User: What chemical problem does this site on glycolipid transfer protein pose for an antibody Fv?

Target: MYHLLSVLRGLRFIQIFLQSICDGERDENHPNLIRVNATKAYEMALKKYHGWLVQKIFHAALYAAPYKSDFLKALSKGQNVTEEECLEKIRLFLVNYTATIDVIYEMFTKMNAELNYKV

Starting Fv: VH: EVQLQQSGAELVKPGASVKISCKASGYTFTVYYMNWVKQSRGKSLEWIGYIYPYNGDTNYNQRFKGKATLTVDKSSSTAYIQLNSLTSEDSAVYYCARMSPSSPHRLMYWGQGTSVTVSS VL: DIVMTQTTSSLSASLGDRVTISCRASQDIDNYLNWYQQKPDGTVKLLLYYTSWLGSGVPSRFSGSGSGTDYSLTISNLEPEDIATYYCQQGKSYPATFGGGTKLEIK

Here is the predicted structure of the unmutated complex.
């Protein structure tokens, strides 16, 4: 149960992170960094389940994050596609990915409510 | 540029039905939920529901089940709300609004609103 | 349903002022609180989401705070374009619900 929830929260982080990039959210002073996108995803998906030390480790790890342009290039595996073409493929991927995650979250929420009610 | 263009104002009689359109442009229509919001004169906003254009799935506020029906036409990138059995309480401005699938449920882009007036 | 309450329905302030608009939820909404601006012409715009994150193109003079059931929107250095009605909205659970609105007028 708890290991599956941890995996699901990580998948939610990835969903929010990629969606934030696709929506054009950025630090206007550093537009090729993805730290703001990762920070938002962390706050929404993971932060409240982590203690003080894990939170500090996450924030330190952000400084090892790749530039947005390098990240998107790596996702396209060096294929000759523009950054916008890469983003469009990610948007299409997110349609099914998000729908799947929402269904799984609903299942776990319902299971947890039923367990608490019956206990 | 993301744009949501709604159909024009409607003046209708009690008991009739009305269908409002919301044409989307500037983004991939199927990848974002389309929401509908009602605002009665001098009152707050009420969430009616959403439709997910990818598969047609809907989620309705219970208060609007039976009153509102949400549909989409993917080929024209247009979302619709149909309001049935109109009464004076249905007189309001109706907005479409695009929601990102990610949490929280934020309505990032709004149409200009469509006024519906129900009078005898 | 989660009831959202904005106790102040109308508020007057002078240009350059700092104003704070309050919003309270009937239960804990875990910072899933959004703010919208509705101009007099009916145009609606997302200002803030998840309590404090700025919407696209929103000036930094807008800020949000709060947790649990109590939230606020602050507008610093009030400008004429800020004449509008401000709505809070919870995104924690369906149905999404809005506060009653706070109409901001400039003296």

Reply: The site is mostly helical, with acidic, basic and amide side chains interspersed among exposed hydrophobic ones. A binder has to cover nonpolar surface while finding partners for the polar groups it buries. All structures and binding effects described here come from computational prediction, not from experiment.

HC and LC mark the binder's heavy and light chains, each numbered sequentially rather than by an antibody scheme.

User: What happens with HC V31N, Y32T, S102L and P104E?

Reply: Predicted affinity decreases sharply. Originally, in CDR-H1, HC V31 rests against target V95 and HC Y32 hydrogen-bonds to target Q19 and D23. In CDR-H3, HC S102 meets target Q19, while HC P104 lacks a steady partner. The mutant cannot be placed reliably, so its contacts are unknown.

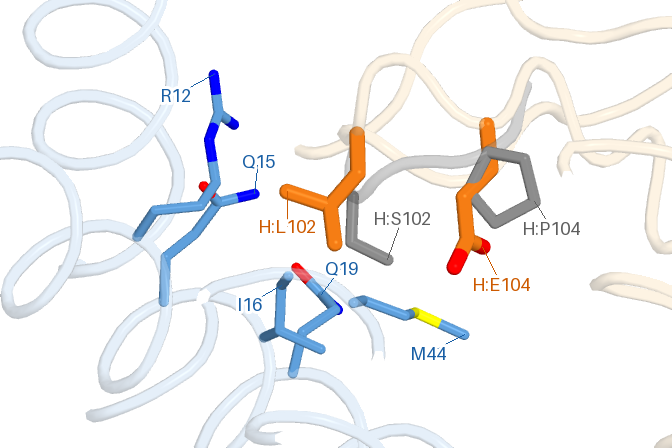
HC S102L and P104E overlaid on the earlier pose, with old side chains gray, new ones orange, and target R12, Q15, I16, Q19 and M44 blue. Here and below, any dashes link polar atoms that lie close in one sampled model; the text follows the consensus of the predictions, so the two can differ.

User: And HC Y33F, P101F, S102D and R106L?

Reply: This is a far poorer predicted binder than the start, with no dependable pose. It removes the HC Y33 hydroxyl that bonds to target D102 and the HC R106 charge that pairs with target D23 and E25. Both losses could matter, as could altered packing on target Q19.

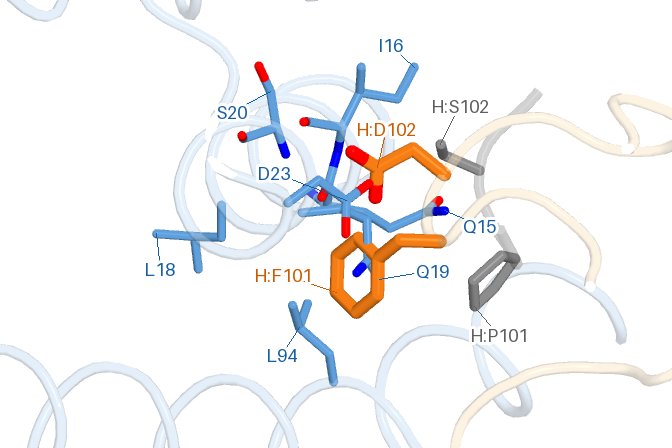
HC S102D and P101F overlaid on the earlier pose, near target Q15, Q19, D23 and L94.

User: What about HC T28S with LC Y50Q?

Reply: The pair is predicted to be strongly deleterious. In the start, HC T28 hydrogen-bonds to target E88, and LC Y50 in CDR-L2 lies against target M44. Losing a ring beside methionine may be costly, but the new arrangement is uncertain.

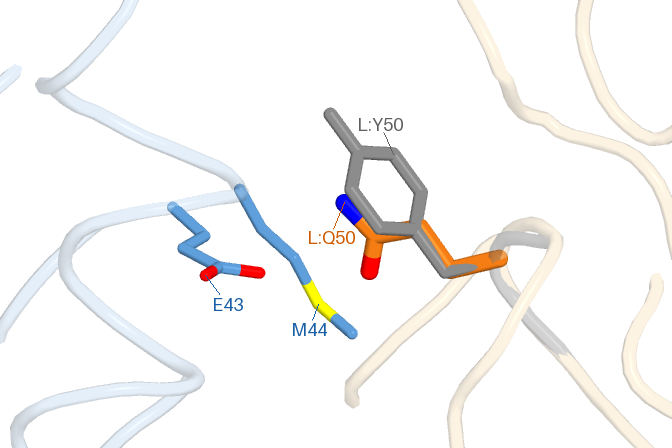
LC Y50Q overlaid on the earlier pose, beside target E43 and M44.

User: How do HC T30D, S100D and R106L fare with LC Y49R?

Reply: They are computed to be highly unfavorable, and no clear pose emerges. The HC R106 salt bridges go, as does framework LC Y49, which hydrogen-bonds to target E25 and K40. HC T30 only grazes the target, while an aspartate at HC 100 might repel nearby target D23.

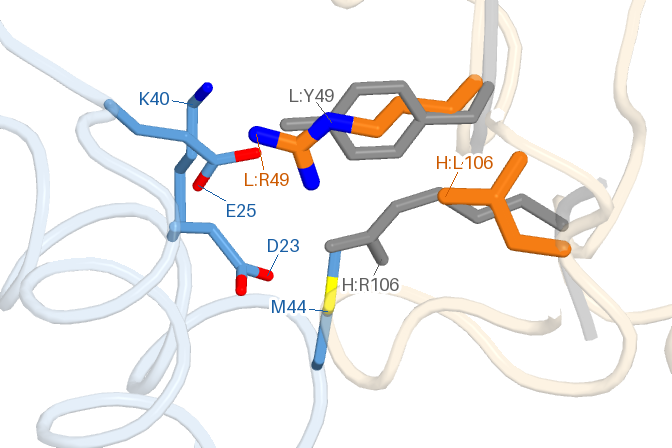
LC Y49R and HC R106L overlaid on the earlier pose, near target D23, E25 and K40.

User: What of HC Y33D with LC Y50H?

Reply: This is expected to be a much weaker binder. Its geometry is unresolved, but shorter side chains may fail to reach target D102 and M44, the respective partners of these tyrosines.

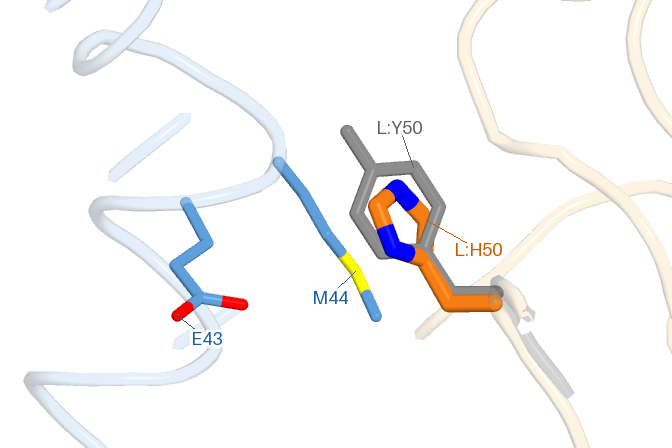
LC Y50H overlaid on the earlier pose, beside target E43 and M44.

User: And HC Y52D alone?

Reply: Predicted affinity decreases steeply. HC Y52 in CDR-H2 covers target V95 and hydrogen-bonds to its backbone. The mutant has no reliable placement, but a small charged group is probably a poor cover for valine.

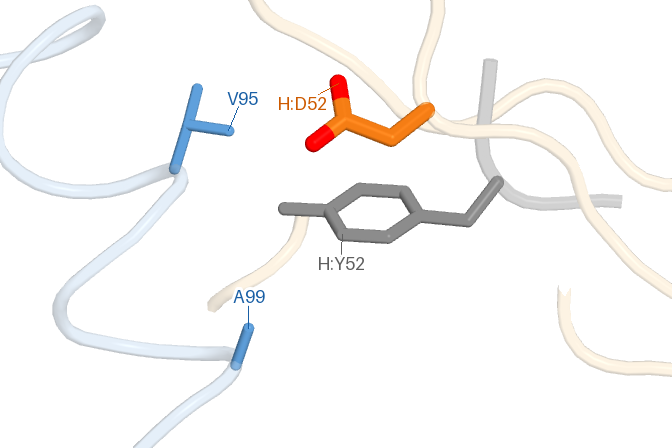
HC Y52D near target V95 and A99.

User: What about HC Y54W, S103N and P104L with LC Y32R?

Reply: The set is predicted to be deleterious. HC Y54 originally contacts target V95 and hydrogen-bonds to target N96, while HC S103 and LC Y32 just brush target M44. With the new pose uncertain, the cause cannot be assigned.

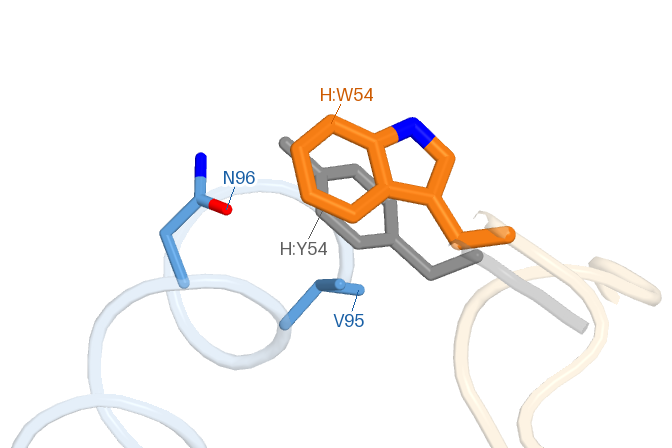
HC Y54W overlaid on the earlier pose, near target V95 and N96.

User: And HC P101Q with LC Y49R?

Reply: This is a much poorer predicted binder, so the start remains the best design so far. It replaces the proline against target Q19 and the tyrosine bonded to target E25 and K40. Arginine might repel that lysine, though no trustworthy pose shows it.

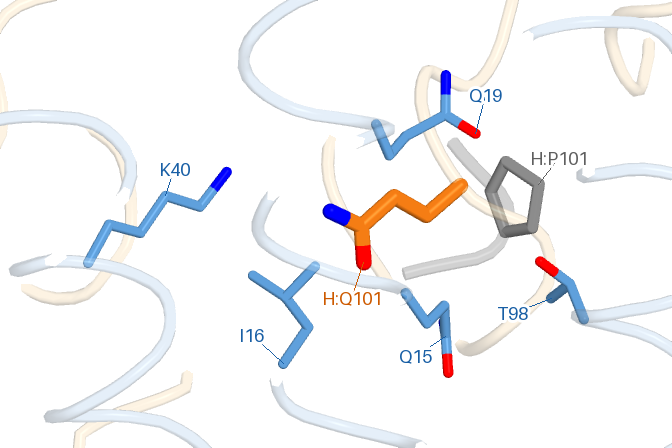
HC P101Q with target Q15, I16, Q19, K40 and T98.

User: What does LC Y50W do?

Reply: Predicted affinity increases, and the mutation is carried forward. Where tyrosine lies against target M44, tryptophan spans both E43 and M44. The broader ring apparently outweighs the loss of a hydrogen bond from LC W53 to target E43.

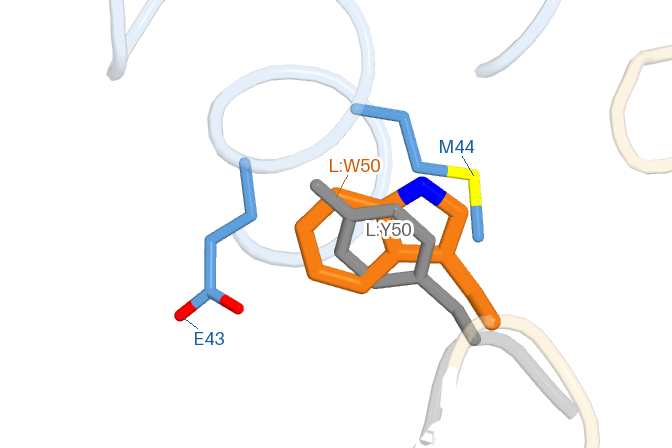
LC Y50W beside target E43 and M44.

User: On that background, what about HC Y52F, S102V, S103E and P104K?

Reply: The combination is computed to be favorable and becomes the best design so far. HC F52 still covers target V95, suggesting that the ring suffices there. HC V102 extends serine's contact with target Q19 to Q15 and I16. HC E103, replacing a loosely engaged serine, forms a salt bridge with target K40.

There are possible costs: HC E103 sits near target E25, HC R106 now approaches target K40, and HC K104 trades proline's packing on target M44 for a glancing contact with target D102. No single mutation can take the credit.

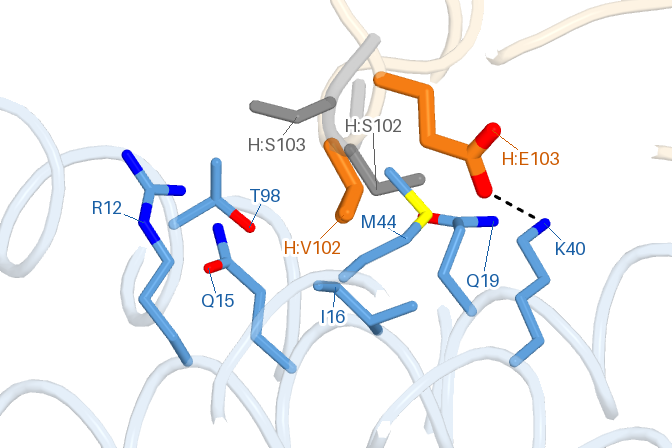
HC S102V and S103E with target Q15, I16, Q19 and K40.

User: How about HC S100L and V102P with LC W50Y and W53Y?

Reply: Predicted affinity decreases greatly, leaving no credible pose. The design undoes LC W50, shrinks the LC 53 ring against target K40 and E43, and adds bulk near target Q19. Proline may also distort the loop where HC V102 meets the target helix.

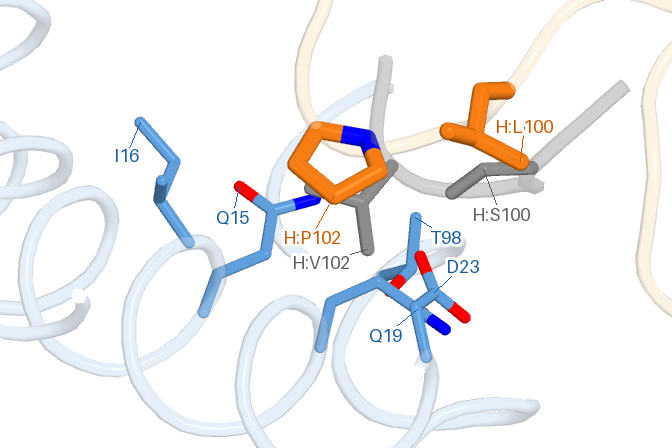
HC V102P and S100L near target Q15, I16, Q19 and D23.

User: And HC P101Q with LC W53Y?

Reply: This is expected to be a stronger binder, and both mutations are kept. Proline at HC 101 only skims target Q19 and T98, whereas glutamine lies against target L94 and V95 and hydrogen-bonds to the backbone of R91 and V95. LC Y53 keeps the packing on target K40 and turns the contact with target E43 into a hydrogen bond. Both mutations also appear in poorer designs, so a group's result need not apply to each member.

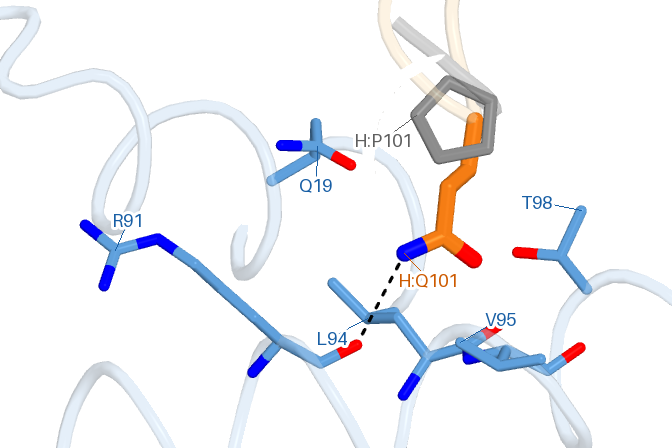
HC P101Q among target Q19, R91, L94, V95 and T98.

User: What does HC Y32R do?

Reply: It is computed to be unfavorable. The hydrogen bond to target D23 becomes a salt bridge, but arginine also approaches target R91. HC T28, V31 and S100 lose their packing on target E88, R91 and Q19, respectively. Repulsion and looser packing plausibly outweigh the new ion pair.

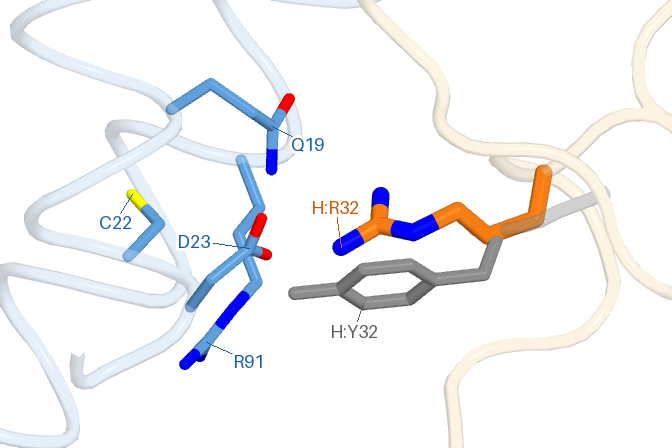
HC Y32R near target Q19, D23 and R91.

User: What about HC Y54L and Q101G?

Reply: The result is a poorer predicted binder. Leucine loses the tyrosine's hold on target V95, and glycine gives up glutamine's hydrogen bonds and its packing on target L94 and V95. Both uncover the same patch, so either may contribute.

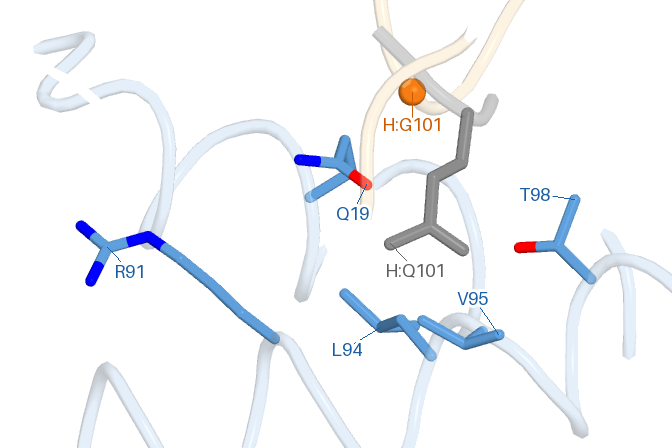
HC Q101G with target R91, L94 and V95.

User: And HC V102H with LC D30K?

Reply: They are predicted to be severely deleterious. HC V102 fits against target Q15, I16 and Q19, with a backbone hydrogen bond to target R12, while LC D30 in CDR-L1 pairs with target K48. Crowding by histidine or repulsion between lysines could be responsible, but the mutant's pose is undetermined.

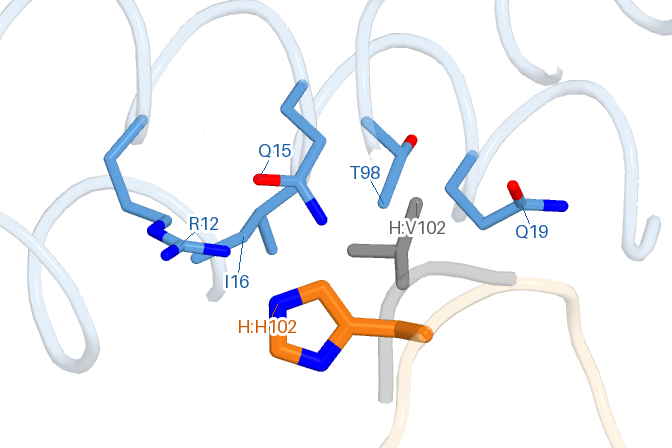
HC V102H near target R12, Q15, I16 and Q19.

User: How do HC H105G and R106K fare?

Reply: They are predicted to be beneficial and are carried forward. HC 105 has no steady target partner before or after. HC K106, like arginine, pairs with target E25 while lying near target K40. These contacts do not explain the gain.

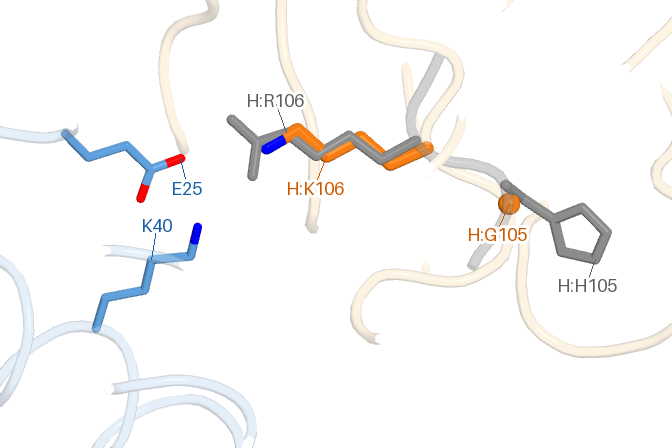
HC R106K and H105G with target E25 and K40.

User: And HC D57N with LC K92F?

Reply: The pair is predicted to be neutral and is not kept. Neither position, in CDR-H2 and CDR-L3 respectively, steadily touches the target in either form.

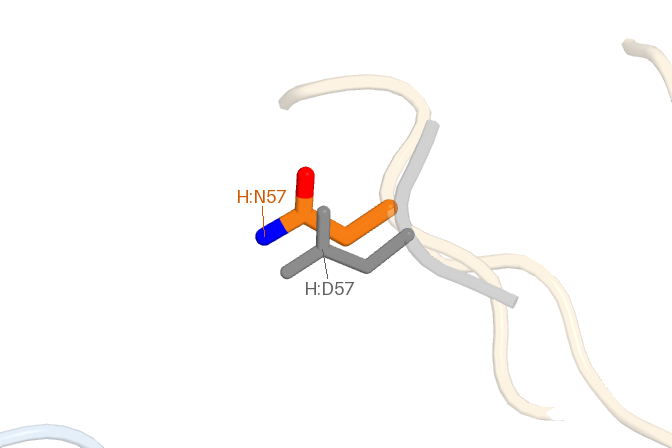
HC D57N, with no target residue close enough to draw.

User: Which design is best overall?

Reply: It carries HC Y52F, P101Q, S102V, S103E, P104K, H105G and R106K with LC Y50W and W53Y. It is a far better predicted binder than the start, though its interface is modelled with only moderate confidence.

Final Fv: VH: EVQLQQSGAELVKPGASVKISCKASGYTFTVYYMNWVKQSRGKSLEWIGYIFPYNGDTNYNQRFKGKATLTVDKSSSTAYIQLNSLTSEDSAVYYCARMSQVEKGKLMYWGQGTSVTVSS VL: DIVMTQTTSSLSASLGDRVTISCRASQDIDNYLNWYQQKPDGTVKLLLYWTSYLGSGVPSRFSGSGSGTDYSLTISNLEPEDIATYYCQQGKSYPATFGGGTKLEIK

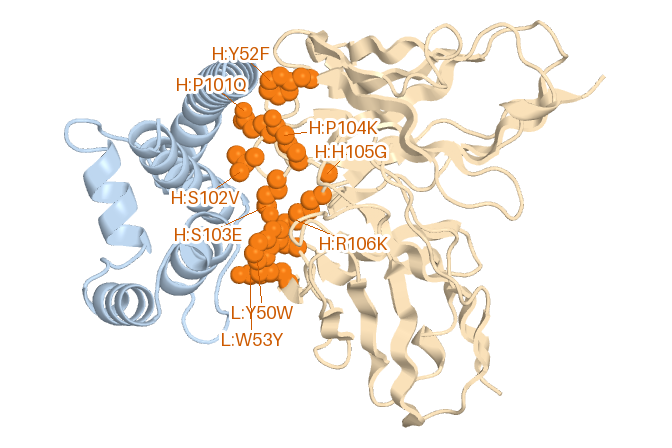
The final complex, with the target pale blue, the binder pale orange and mutated side chains as orange spheres.

User: What does this target want from a binder?

Reply: The predictions favor covering target V95 with HC V31, aromatic rings at HC 52 and 54, and HC Q101, whose packing persists in the final model although its hydrogen bonds do not. They favor compact valine at HC 102 against target Q15, I16 and Q19, and tryptophan at LC 50 over target E43 and M44. Only that tryptophan's benefit is isolated by a single mutation.

Around these patches, the favored design hydrogen-bonds HC T28 and Y32 to target E88 and D23, and LC Y49 and Y53 to target K40 and E43. Acidic HC E103 and LC D30 meet target K40 and K48, while basic HC K104 and K106 meet target D102 and E25.

The predictions argue against aspartate at HC 52 and arginine at HC 32. More tentatively, because the evidence comes from combined mutations, they disfavor arginine at LC 49, smaller side chains at LC 50 and losing the positive charge at HC 106.